Nanobody replacements against bacterial peptide deformylase

The surface this nanobody covered on bacterial peptide deformylase comprised an exposed strand, part of a helix, and neighboring strands and loops, including the C-terminal tail. None of these binders was made or assayed, so all structures and binding effects are predictions.

Target sequence: MAALKIVELGEPVLRQQCRKVTVINKKIKKLLDGMRETMYRSNGVGLAAPQVGVSKRIVVVDVGKGVWELINPEIVFQEGEEMGVEGCLSIPGVAGEVNRAARVRVRALDRQGRQQVITAEGLGARALQHEIDHLDGILFIDRAVKIGRQES

Starting nanobody: QVQLVESGGGLVQAGGSLRLACIASGRTDSIYLMAWFRQAPGKEREFVAAIRWSSGNTYYGESVKGRFTISRDNAKNTVYLQMNRLKPEDTAVYFCAALTGFGPKVTTSAWYQFWGQGTQVTVSS

Numbering runs sequentially along each chain, without an antibody scheme. Replacements were always in the nanobody, and each mutant was built from and compared with the incumbent, the best design so far.

The first mutant combined Gly101→Phe and Lys105→Asn in CDR3. Gly101 had grazed target Val85, Leu123 and Arg126, while Lys105 had hydrogen-bonded to target Gln150 and Ser152. The pair was predicted to impair binding severely, and no reliable pose emerged. A ring may not have fitted at position 101, though the lysine's loss could also have mattered.

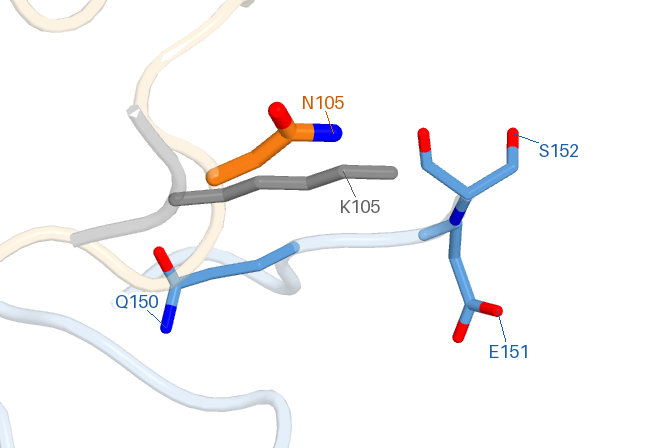
Lys105→Asn overlaid on the earlier pose near target Gln150, Glu151 and Ser152, with the old side chain gray, the new one orange and target residues blue. Throughout, dashed lines are the polar contacts of just the one model drawn; the text counts only contacts that most of the models share.

Next came Asp29→Asn in CDR1 and Ser54→Gly in CDR2. Asp29 had sat near target Glu121 and formed a backbone hydrogen bond with Leu123; Ser54 had bonded to the backbone of target Val63 and rested against Gly64. These were predicted to improve binding, and the mutant became the incumbent. Asn29 kept the backbone bond and hydrogen-bonded to Glu121, while Gly54 made only faint contact and Lys105 lost its bond to target Ser152. Relief of repulsion between two acids was a plausible, unisolated cause.

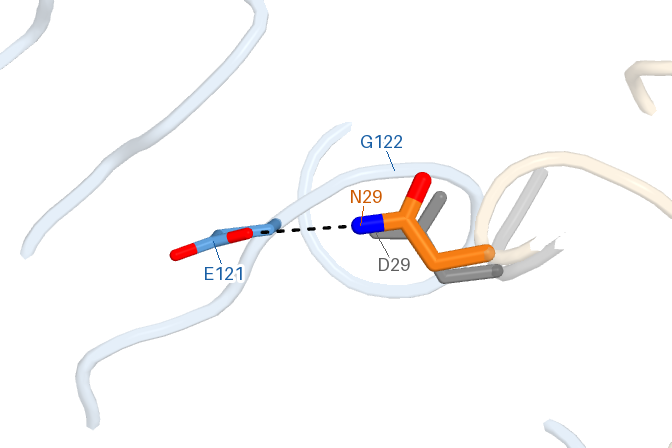
Asp29→Asn beside target Glu121 and Gly122.

Thr100→Ala was paired with Trp111→Phe in CDR3. Thr100 had bonded backbone to backbone with target Val85, and Trp111 had covered target Val85, Ala95, Gly96 and Gly148. Predicted binding was heavily impaired. Ala100 lacked that bond, Phe111 reached only Val85 and Ala95, and Asn29, Pro104 and Lys105 also lost contacts. The smaller side chains may have loosened the whole loop's seating.

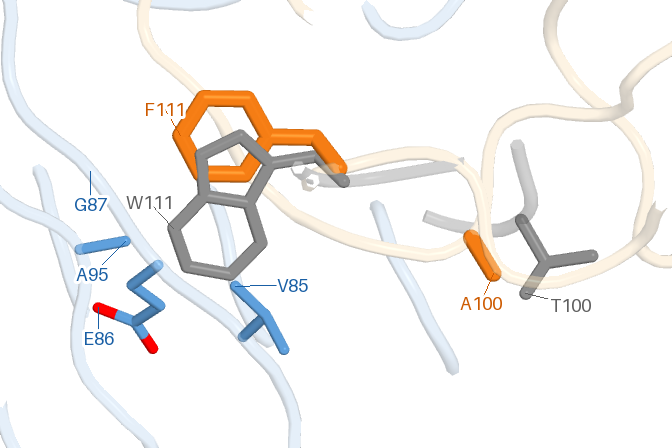
Trp111→Phe and Thr100→Ala near target Val85, Glu86, Gly87 and Ala95, with the old binder overlaid on the new pose.

In CDR1, Ile31→Val and Tyr32→Ile changed a residue that had brushed target Leu123 and another that had lain against Val45 and Leu123. The mutant was predicted to impair binding greatly and could not be placed with confidence. Perhaps a branched side chain could not span that hydrophobic patch as the ring had.

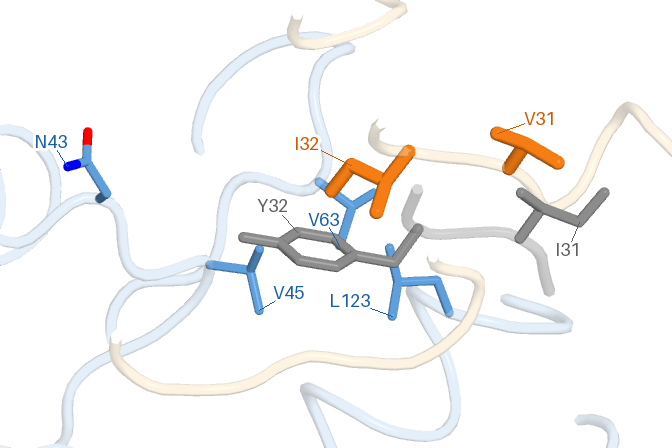
Tyr32→Ile and Ile31→Val near target Asn43, Val45, Val63 and Leu123.

Tyr32→Asn altered the same ring, alongside Phe102→Tyr in CDR3. Phe102 had nestled among target Val45, Glu86, Leu123, Arg126, Ala127 and His130, with backbone bonds to Val85 and Gly87. The prediction was a large impairment. Tyr102 added hydrogen bonds to target Gly46 and Glu131, but Asn32 no longer reached Val45, and the bonds from Asn29 and Thr100 disappeared. The new polar contacts apparently did not repay those losses.

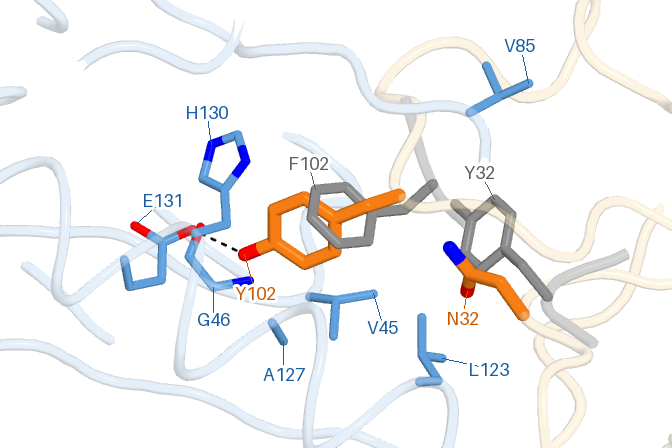
Phe102→Tyr and Tyr32→Asn among target Val45, Gly46, Leu123, His130 and Glu131.

Pro104→Asp and Trp111→Leu replaced CDR3 residues that had both rested on target Val85, the tryptophan extending to Ala95, Gly96 and Gly148. Together they were predicted to impair binding. Asp104 bonded to target Gly93 and Gln150, and Leu111 leaned only on Gln150. Uncovering the nonpolar patch around Val85 probably cost more than these contacts returned.

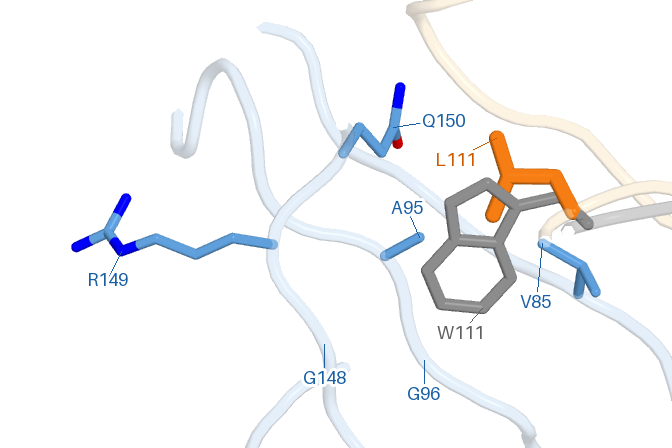
Trp111→Leu near target Val85, Ala95, Gly96, Gly148 and Gln150.

Asn29→Ser then altered the residue bonded to target Glu121 and the Leu123 backbone. Predicted binding was essentially unchanged, so Asn29 stayed. Serine kept only the backbone bond, suggesting that the Glu121 hydrogen bond was dispensable and any earlier benefit here came from removing negative charge.

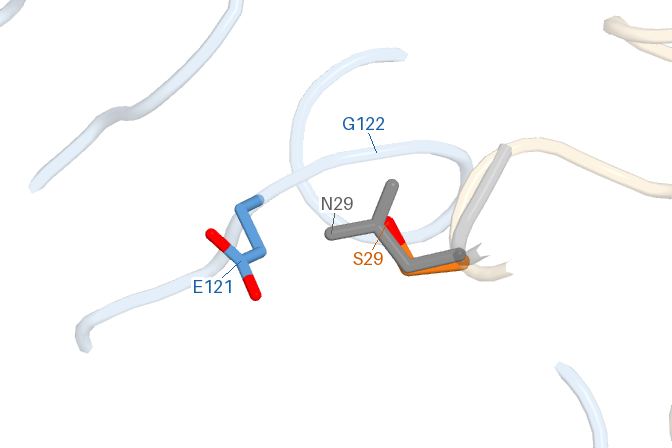
Asn29→Ser beside target Glu121 and Gly122.

Gly101→Ala came with Pro104→Gln. The glycine had skimmed target Val85, Leu123 and Arg126, and the proline had sat against Val85. This was predicted to impair binding sharply, leaving no trustworthy pose. Either replacement could have reshaped CDR3, since glycine permits unusual backbone angles and proline restricts them.

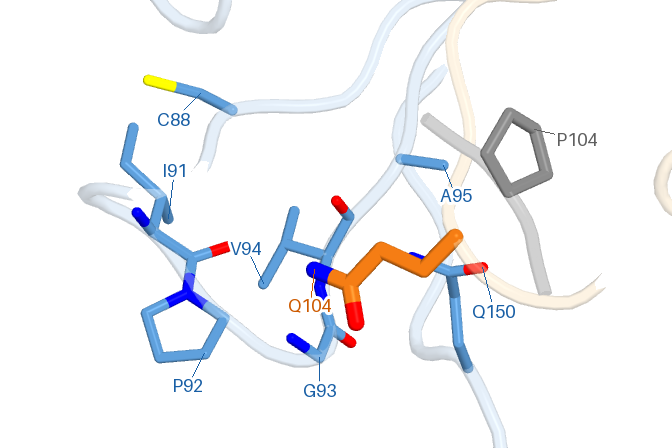
Pro104→Gln overlaid on the earlier pose near target Pro92, Gly93, Ala95 and Gln150.

Tyr32→Phe was tried with Arg52→Ser in CDR2. Tyr32 had covered target Val45 and Leu123, whereas Arg52 had only brushed Asn43 and Val45 in this incumbent. The pair was predicted to impair binding. Phe32 kept the ring's contacts, Ser52 had no lasting contact, and nanobody Asn57 gained a bond to target Asn43. These small shifts did not clearly explain the result.

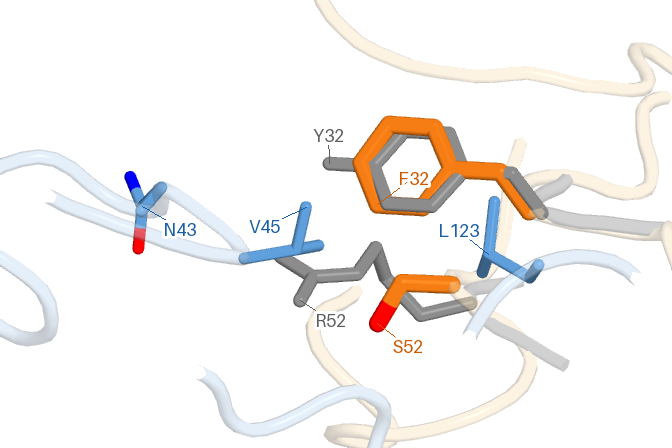
Tyr32→Phe and Arg52→Ser near target Asn43, Val45 and Leu123.

Gly101→Lys alone changed the glycine lying lightly against target Val85, Leu123 and Arg126. It was predicted to impair binding severely, with no dependable pose. Taken with the phenylalanine and alanine mutants, this suggested that the position lacked room for a side chain or needed glycine's flexibility.

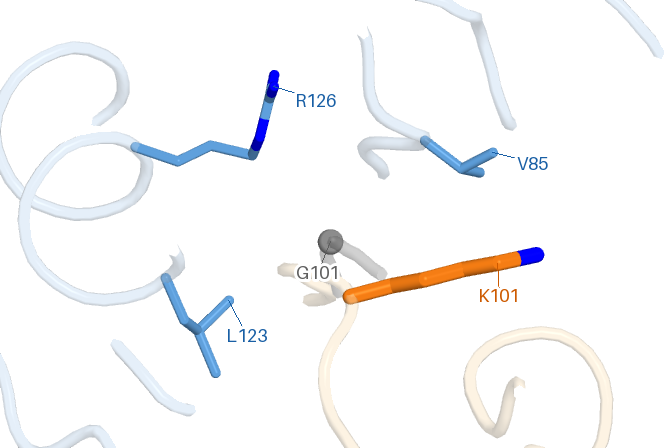
Gly101→Lys near target Val85, Leu123 and Arg126.

Ser30→Asn in CDR1 accompanied Gly103→Asp in CDR3. Ser30 had hydrogen-bonded to target Glu82, and Gly103 had just reached Gly87 and Gln150. Binding was predicted to be impaired. Asn30 kept its bond and added contacts with target Gly122 and Leu123, while Asp103 met Gly87 and bonded to the Cys88 backbone. Lys105 traded its Gln150 bond for one to target Glu151. The added contacts did not explain the loss, although partly burying an acid could have been costly.

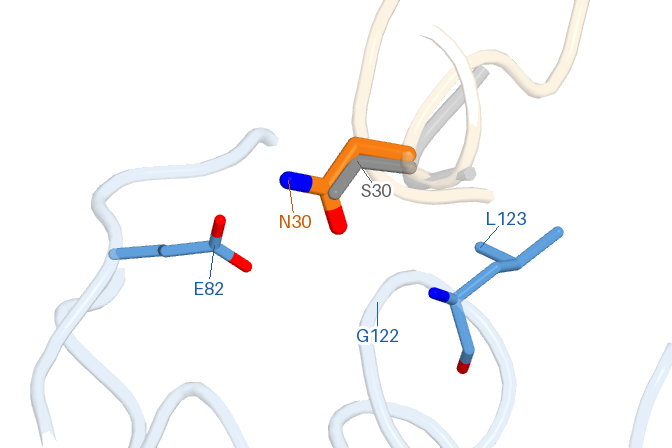
Ser30→Asn beside target Glu82, Gly122 and Leu123.

Tyr32→Ile returned with Pro104→Asn, replacing the ring against target Val45 and Leu123 and the proline against Val85. A major impairment was predicted, and the pose was unresolved. This fitted a need for an aromatic residue at 32, though position 32 was never changed alone.

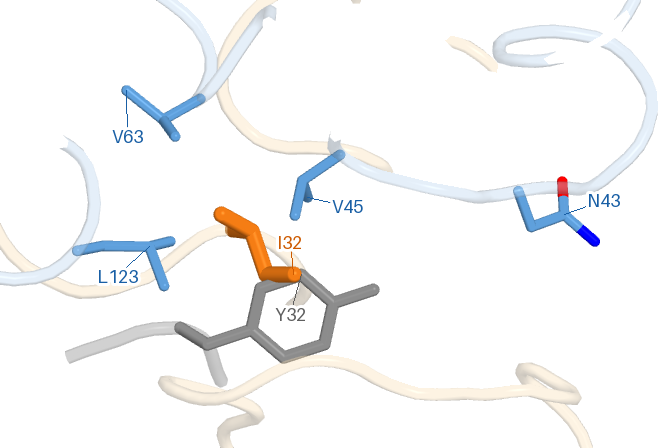
Tyr32→Ile near target Asn43, Val45, Val63 and Leu123.

Ala110→Gln and Gln113→Asn lay farther along CDR3, where Ala110 had made no persistent contact and Gln113 had rested on target Val85. They were predicted to improve binding, and both entered the incumbent. Gln110 only grazed target Arg149 and Asn113 only grazed Val85, so the contacts left the gain unexplained.

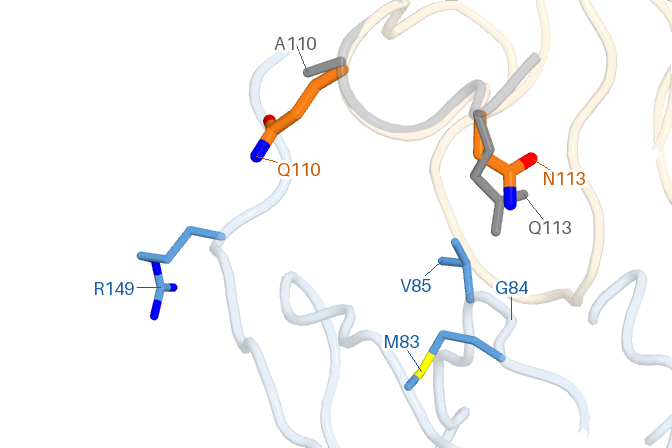
Gln113→Asn and Ala110→Gln near target Met83, Gly84, Val85 and Arg149.

Leu33→Ala shortened a CDR1 residue that had made no lasting contact with the target. This was predicted to improve binding and was carried forward. Ala33 also stayed clear, but Phe102 registered contact with target Leu123, and Gln110 bonded to the backbones of target Arg149 and Glu151. Less bulk may have let CDR3 settle more favorably.

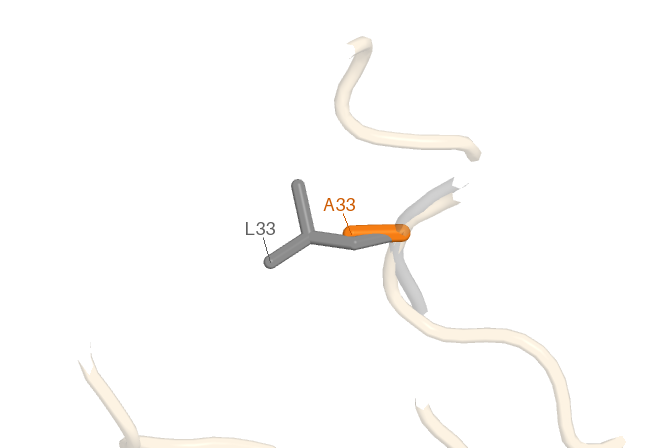
Leu33→Ala, with no target residue near enough to draw.

Pro104→Asp was then made alone, the proline by now having lain against both target Val85 and Ala95. It was predicted to impair binding. Asp104 bonded to target Gly93 and Gln150 but gave up both nonpolar contacts. Proline's hydrophobic ring, its rigidity, or both seemed more valuable than the hydrogen bonds.

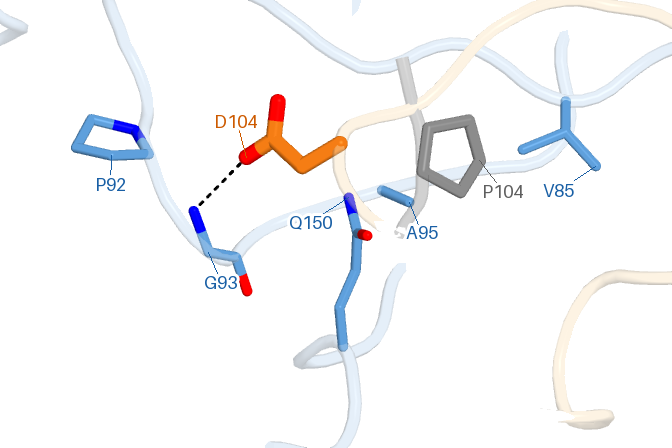
Pro104→Asp near target Val85, Gly93, Ala95 and Gln150.

Arg52→His was combined with Gly103→Arg. Arg52 had been hydrogen-bonding to target Asn43, and Gly103 had skirted Gly87 and Gln150. The mutant was predicted to impair binding greatly. His52 merely rested against Asn43, while Arg103 formed a salt bridge with target Glu131, bonded to Gly46 and contacted Gly87 and Leu89. Trp111 lost touch with target Gly96. Crowding at 103 or the lost Asn43 bonds may have outweighed the salt bridge.

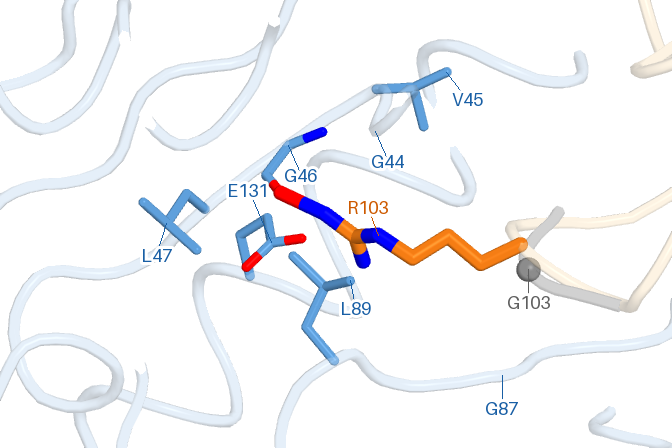
Gly103→Arg among target Gly46, Gly87, Leu89 and Glu131.

The best design overall was the Leu33→Ala mutant, which also carried Asp29→Asn, Ser54→Gly, Ala110→Gln and Gln113→Asn. It had a confidently modelled interface and was predicted to bind far better than the start.

Final nanobody: QVQLVESGGGLVQAGGSLRLACIASGRTNSIYAMAWFRQAPGKEREFVAAIRWGSGNTYYGESVKGRFTISRDNAKNTVYLQMNRLKPEDTAVYFCAALTGFGPKVTTSQWYNFWGQGTQVTVSS

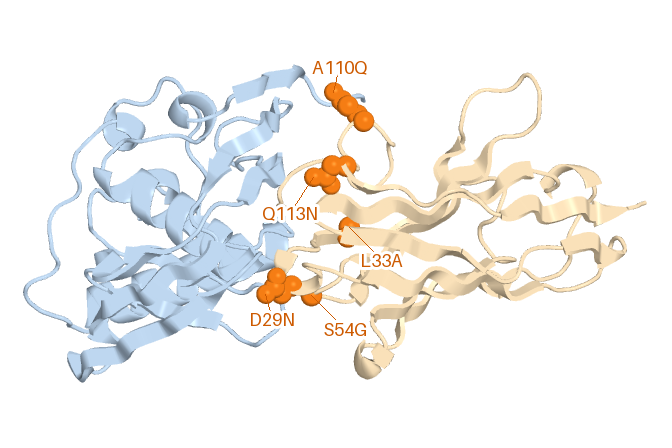
The final complex, with the target pale blue, the nanobody pale orange and side chains differing from the start as orange spheres.

For this target, the predictions favored an interface carried by CDR3: Phe102 between target Val45 and the helix bearing Leu123, backbone bonds from Thr100 and Phe102 to the Val85 strand, and Pro104 and the broad Trp111 ring over Val85 and Ala95. Around it, the best design kept an aromatic Tyr32 against Val45 and Leu123, Arg27 and Ser30 bonded to target Glu82, Arg52 reaching target Asn43, and Lys105 and Gln110 bonded to the target's tail. The predictions also favored a small residue at 33 and, less certainly, a neutral polar one at 29. They argued against replacing Gly101 or trading Pro104's nonpolar contacts for polar ones and, from paired replacements only, against charged side chains at 103 or smaller ones at 32 and 111.